# Editing a nanobody against a HypC/HybG/HupF family chaperone

A histidine on one strand of the target sat among the side chains of a nanobody's CDR2. Histidine makes an interesting partner, since its ring offers both a flat face for packing and nitrogens for hydrogen bonds. This one belonged to a HypC/HybG/HupF family hydrogenase formation chaperone from an Acidimicrobiaceae bacterium.

The target sequence was: MCVSVLAKVLEVDGPVAWVDIAGQRRGYNALLFPEVTLGDRVLVHAGMVIQILDDNEAEEVEAAIKELQDIDKTWGQIDPVLESE

The starting nanobody was: QVQLQESGGGLVQAGGSLRLSCAASEHIPDNYADGWFRQAPGKEREFVAAIFLIDGSTYYADSVKGRFTISRDNAKRTQYLQMSSLKPEDTAVYYCAAIPTELDEETGYPIDYWGQGTQVTVSS

Predicted starting complex, target first:
Amino acid sequence: MCVSVLAKVLEVDGPVAWVDIAGQRRGYNALLFPEVTLGDRVLVHAGMVIQILDDNEAEEVEAAIKELQDIDKTWGQIDPVLESE
Amino acid sequence: QVQLQESGGGLVQAGGSLRLSCAASEHIPDNYADGWFRQAPGKEREFVAAIFLIDGSTYYADSVKGRFTISRDNAKRTQYLQMSSLKPEDTAVYYCAAIPTELDEETGYPIDYWGQGTQVTVSS
């Protein structure tokens, strides 16, 4: 099953939205949402932009991602004498 | 070359339902999404719904969420748009499409395919 990915739009060039994903620049097909513009937060699935998020939606998605990351750290946590991430 | 043929459009009263079909003449690769777009007179064409062939996931424009459902029968190479709780604002020519999901910069641009359109008219 493919996973949707949160990305921030850096540039739009025709049908391509160039986005930042974890510091990497990638180009995705934005044909479904030609109104996408610089600075938008979007969801990408299987190579396409499938949603433009408003600020509340983007914050909810970011919070959910952070919560999952915190769960992973907890399960792999270091002994109490260590305080690294 | 892939040809797409819509069917199922027509006149329906507000609150009614219609099912649109779109048959492909050939197999469509899994790196495509099937979709529906619509265009009302004097307006730009807008996205309605999509279904990804790779995993069957579906996406909808906000204006149709909860009322429209896209589905696909892979054996028949046919996608469907079930429209319910129709409103006069849904009146438009509906186009089916098969759209490549990824762009290949090195080898050129994959070809998207479009049907000729079918009229849906919702009377108040």

Every structure and binding outcome here was computed, and none was measured. Numbering runs sequentially along each chain, without an antibody scheme.

Let's walk around the site. The binder's CDR2 covered that histidine, His45, along with target Ala46, Met48 and Ile50. CDR3 reached across to target Val16 and Asn29, while framework Phe37 and Phe47 met the greasy patch formed by target Leu32 and Phe33. Each candidate was built on, and compared with, the best design so far, which we'll call the baseline.

## Ser57Gln

Binder Ser57 was hydrogen-bonded to target His45, and this edit lengthened it to glutamine. The edit was predicted to be harmless, and the baseline stayed. Glutamine only grazed the histidine, while binder Tyr59 picked up a hydrogen bond to it. Binder Asp62 also came near the similarly charged target Glu57.

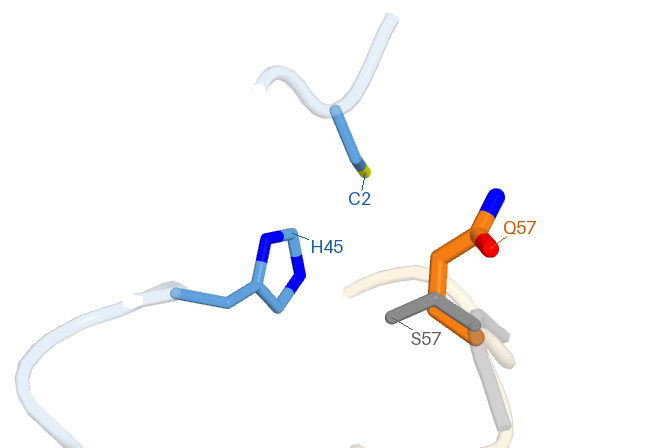
Ser57Gln beside target Cys2 and His45, with the old side chain gray, the new one orange and target residues blue. In every panel, a dashed line is a polar contact in that particular model; the text follows the consensus of the predictions, so the two can differ.

## Asp55Glu

Binder Asp55 also hydrogen-bonded to target His45. Glutamate kept its charge and added one carbon. This candidate was predicted to bind far worse and was dropped. It could not be placed reliably on the target, so we can only infer that the acid's reach mattered.

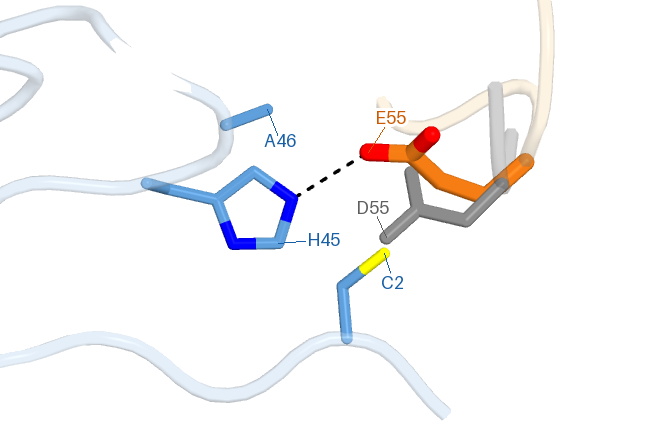
Asp55Glu near target Cys2, His45 and Ala46.

## Ile54Lys/Leu103Ile

Here binder Ile54, resting against target Cys2, became lysine, and binder Leu103, against target Val16 and Asn29, became isoleucine. The pair was predicted to be harmful and was set aside. No dependable pose emerged. A charge at a nonpolar contact might have been costly, but this candidate could not separate the edits.

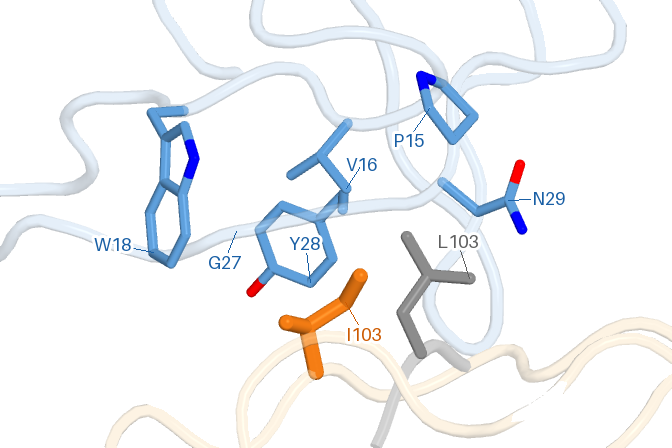
Leu103Ile among target Val16, Trp18, Tyr28 and Asn29.

## Leu103Ile

Now take Leu103Ile alone, moving the branch point of the side chain that met target Val16 and Asn29. Predicted binding was about the same, so leucine stayed. Isoleucine held both contacts, which pointed to Ile54Lys as the likely problem in the preceding pair.

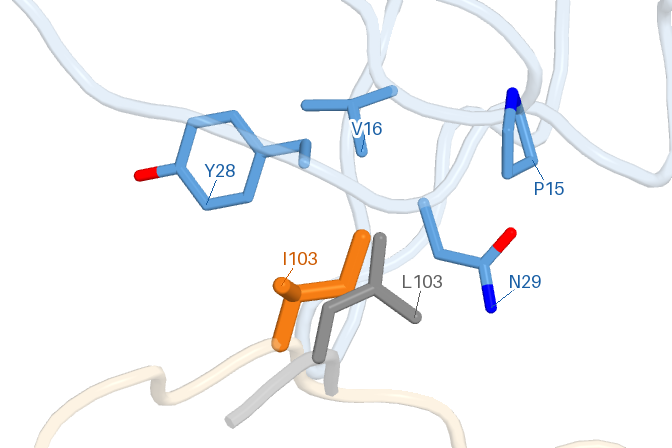
Leu103Ile with target Pro15, Val16, Tyr28 and Asn29.

## Phe52Leu

Binder Phe52 lay against target His45, Ala46, Met48 and Ile50. With leucine in its place, the nanobody was predicted to bind worse, and the edit was discarded. The pose was too uncertain to read contacts from. Plausibly, a smaller, branched side chain could not cover what the flat ring had covered.

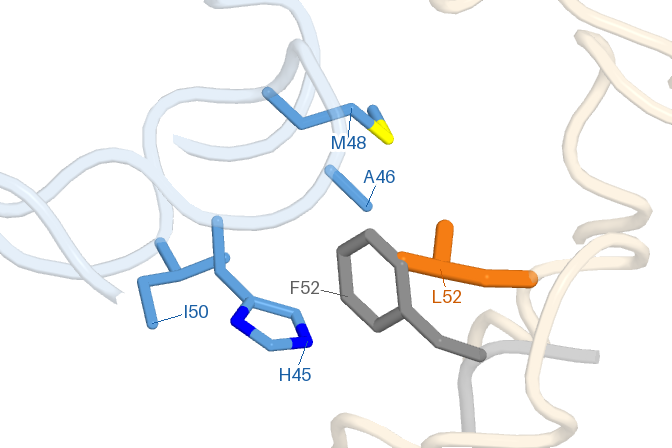
Phe52Leu facing target His45, Ala46, Met48 and Ile50.

## Asp55Phe

What about a ring at binder position 55, replacing the acid that hydrogen-bonded to target His45? Predicted binding fell sharply, and aspartate remained. There was no trustworthy pose, but taken with the glutamate result, this suggested a need for a polar partner of just aspartate's length.

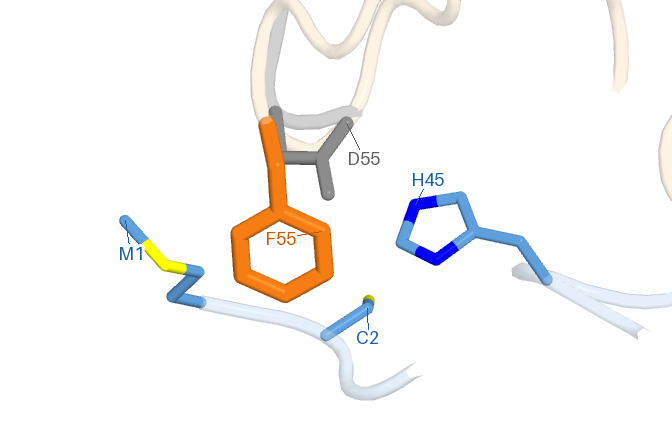
Asp55Phe, laid onto the earlier design's pose, near target Met1, Cys2 and His45.

## Tyr32Phe

Binder Tyr32, in CDR1, had no lasting contact with the target, and this edit removed its hydroxyl. The candidate was predicted to bind better and became the baseline. Phe32 made no lasting contact either, so the contacts did not explain the gain. An effect on the binder's own loops was one possibility.

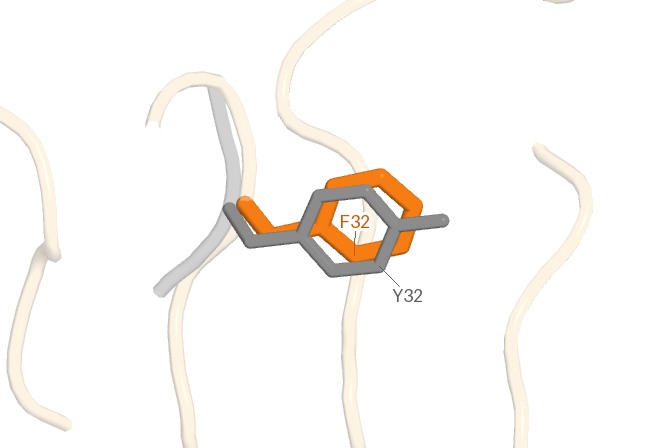
Tyr32Phe, with no target residue near enough to draw.

## Tyr59Phe

The same chemical edit came next at binder Tyr59, which leaned on target His45 and Ile50. It was predicted to be neutral and was not kept. Phenylalanine preserved both contacts, suggesting that the ring did most of the work.

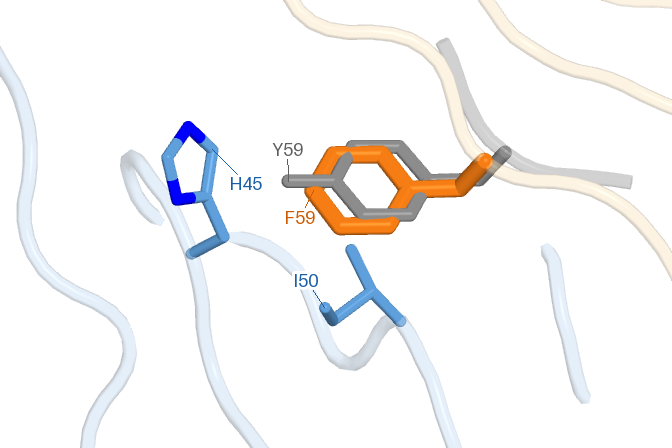
Tyr59Phe against target His45 and Ile50.

## Asp55Gln/Tyr109Leu

This candidate changed binder Asp55, the partner of target His45, to glutamine, and binder Tyr109 to leucine. In the baseline, that CDR3 tyrosine hydrogen-bonded to target Asp13 and lay across Asp13, Pro15 and Val16. Together the edits were predicted to be very harmful, and neither went forward. No reliable pose was found. Both removed a hydrogen-bonding group from its original place, so either could have contributed.

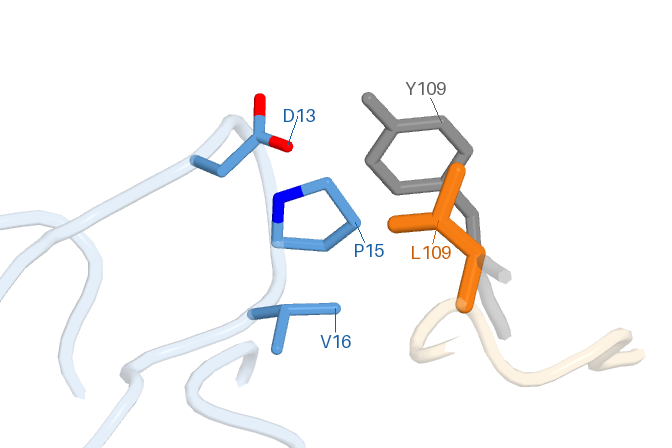
Tyr109Leu beside target Asp13, Pro15 and Val16.

## Pro100Asn

Binder Pro100 made a backbone hydrogen bond to target Asn29. Replacing it with asparagine was predicted to be helpful, and the edit joined Tyr32Phe in the baseline. The backbone bond persisted, and binder Leu103 gained contact with target Tyr28. Releasing proline's constraint may have let CDR3 settle more closely.

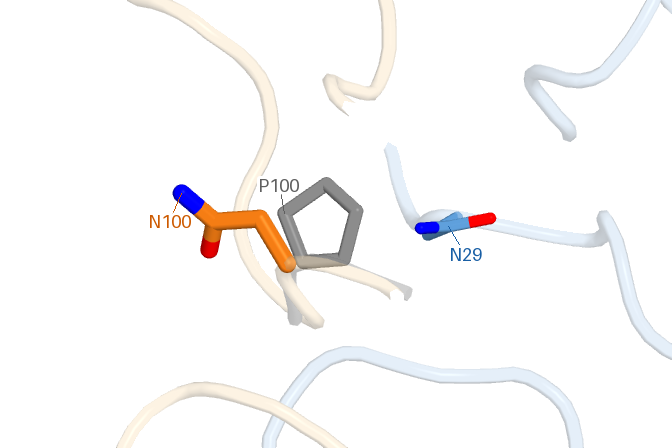
Pro100Asn next to target Asn29.

## Thr101Ile/Pro110Thr

Binder Thr101 hydrogen-bonded to the backbone of target Ala46 and touched Met48, while binder Pro110 sat on target Pro15 and Asn29. They became isoleucine and threonine, respectively. The candidate was predicted to bind much worse and was rejected.

Ile101 still touched Ala46 and Met48 but had no hydroxyl for the bond, and Thr110 scarcely reached its neighbors. Notice that binder Tyr109, though unedited, lost target Asp13 and Pro15. The loop had probably shifted, although neither edit could be singled out.

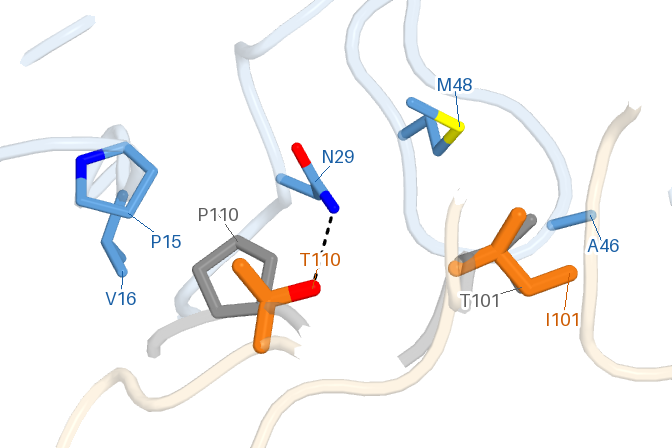
Thr101Ile/Pro110Thr with target Pro15, Val16, Asn29, Ala46 and Met48.

## Leu103Phe

By now binder Leu103 nestled among target Val16, Gly27, Tyr28 and Asn29, and phenylalanine offered a larger hydrophobic surface. The prediction was for far worse binding, so leucine stayed. The ring kept only Val16, and binder Tyr109 again lost target Asp13. Since isoleucine had been tolerated, the likely limit here was size.

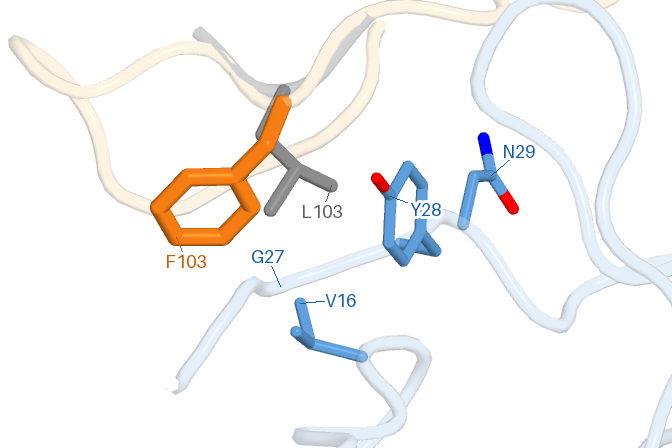
Leu103Phe near target Val16, Gly27, Tyr28 and Asn29.

## Ser57Ile/Tyr109Met

Both edits here traded a hydroxyl-bearing side chain for a nonpolar one. Binder Ser57 had bonded to target His45, and binder Tyr109 had bonded to target Asp13 while covering Pro15 and Val16. This candidate was predicted to bind worse, leaving the baseline unchanged. Ile57 just brushed His45, and Met109 retained only Pro15. Losing tyrosine seemed the likelier cause, given the earlier tolerance at position 57, but it was not isolated.

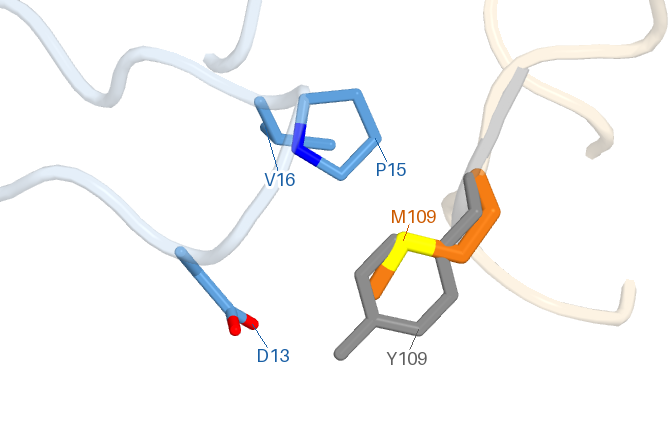
Tyr109Met alongside target Asp13, Pro15 and Val16.

## Ser57Ala

Alanine simply deleted the hydroxyl through which binder Ser57 bonded to target His45. The edit was predicted to be harmless, though it was not adopted. Alanine hardly met the histidine, so that hydrogen bond apparently added little. Compare Asp55: bonds to the same target residue need not be worth the same.

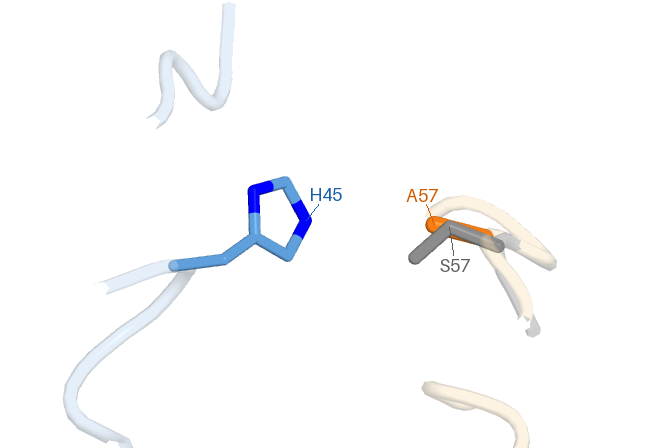
Ser57Ala beside target His45.

## Tyr59Phe/Asp112Ala

Tyr59Phe returned, at the binder ring touching target His45 and Ile50. With it came alanine in place of binder Asp112, which had rested against target Leu31. Better binding was predicted, and both edits entered the baseline.

Phe59 kept its contacts, Ala112 made little contact with Leu31, and binder Pro110 took over from binder Ile99 against that leucine. Because Tyr59Phe alone had been neutral on an earlier baseline, Asp112Ala was the more probable contributor, perhaps by removing a charge from beside a hydrophobic side chain.

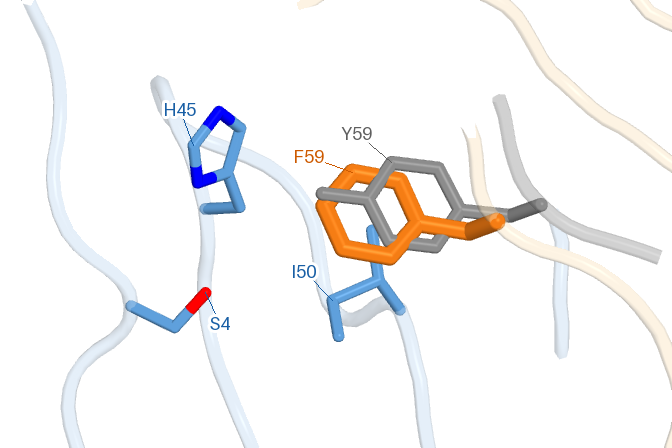
Tyr59Phe with target Ser4, His45 and Ile50.

## Pro110Ala

Binder Pro110 now touched target Pro15, Asn29 and Leu31. Changing it to alanine was predicted to be harmful, and proline was retained. Alanine held only Leu31. Although binder Ile99 regained that leucine, binder Leu103 lost target Gly27 and binder Tyr109 lost target Asp13. This proline seemed both to pack and to position its neighbors.

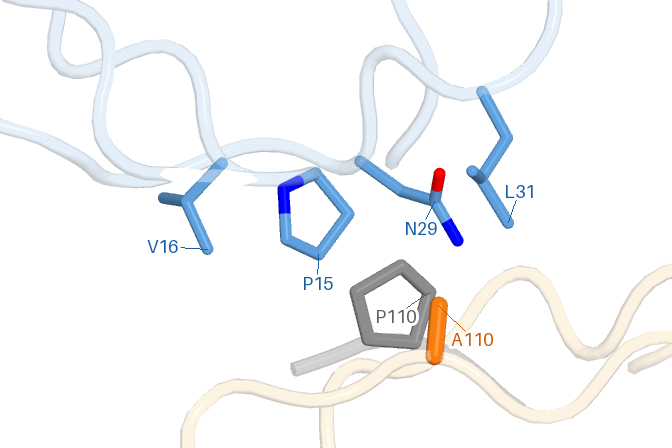
Pro110Ala among target Pro15, Val16, Asn29 and Leu31.

## Asn100Ser

Binder Asn100, whose backbone bonded to target Asn29, was shortened to serine. The candidate was predicted to bind worse, so asparagine stayed. The backbone bond survived and binder Ile99 gained contact with target Leu31, leaving the loss unexplained by contacts. Freedom from proline could not have been the whole story at position 100, and asparagine may have favored a particular loop shape.

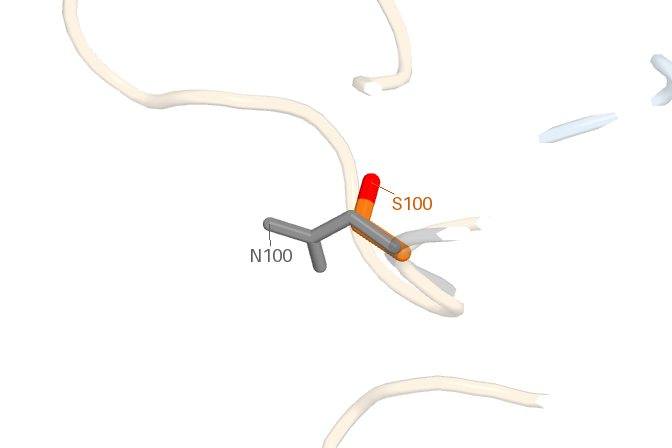
Asn100Ser, with no target residue within drawing distance.

## What the predictions favored

The best design carried Tyr32Phe/Tyr59Phe/Pro100Asn/Asp112Ala. It was predicted to bind far better than the start, with a confidently modelled interface.

Its sequence was: QVQLQESGGGLVQAGGSLRLSCAASEHIPDNFADGWFRQAPGKEREFVAAIFLIDGSTFYADSVKGRFTISRDNAKRTQYLQMSSLKPEDTAVYYCAAINTELDEETGYPIAYWGQGTQVTVSS

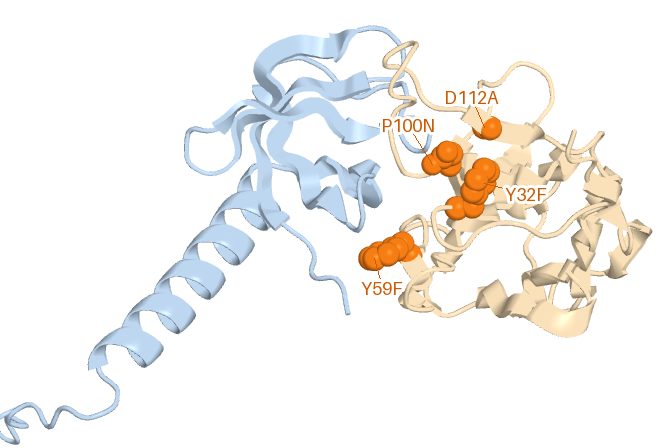
The whole final complex, with the target pale blue, the binder pale orange and side chains that differ from the start as orange spheres.

So what did this target want? Around target His45, the predictions favored a short acid at binder position 55 and an aromatic ring at 52. Position 59 accepted either tyrosine or phenylalanine, and the hydroxyl at 57 was dispensable. Framework Phe37 and Phe47 covered the target's Leu32 and Phe33 patch, though they were never varied.

In CDR3, the predictions favored asparagine at 100, a leucine-sized aliphatic side chain at 103 and proline at 110. With less certainty, because the evidence came from paired edits, they favored binder Thr101 bonding to the backbone of target Ala46, binder Tyr109 bonding to target Asp13, and a small, uncharged residue at 112 near target Leu31. Away from the contacts, they preferred phenylalanine to tyrosine at binder position 32.

The edits to avoid, on these predictions, were a longer or bulkier side chain at 55, leucine at 52, a ring at 103 and probably lysine at 54, along with CDR3 changes that pulled binder Tyr109 away from target Asp13.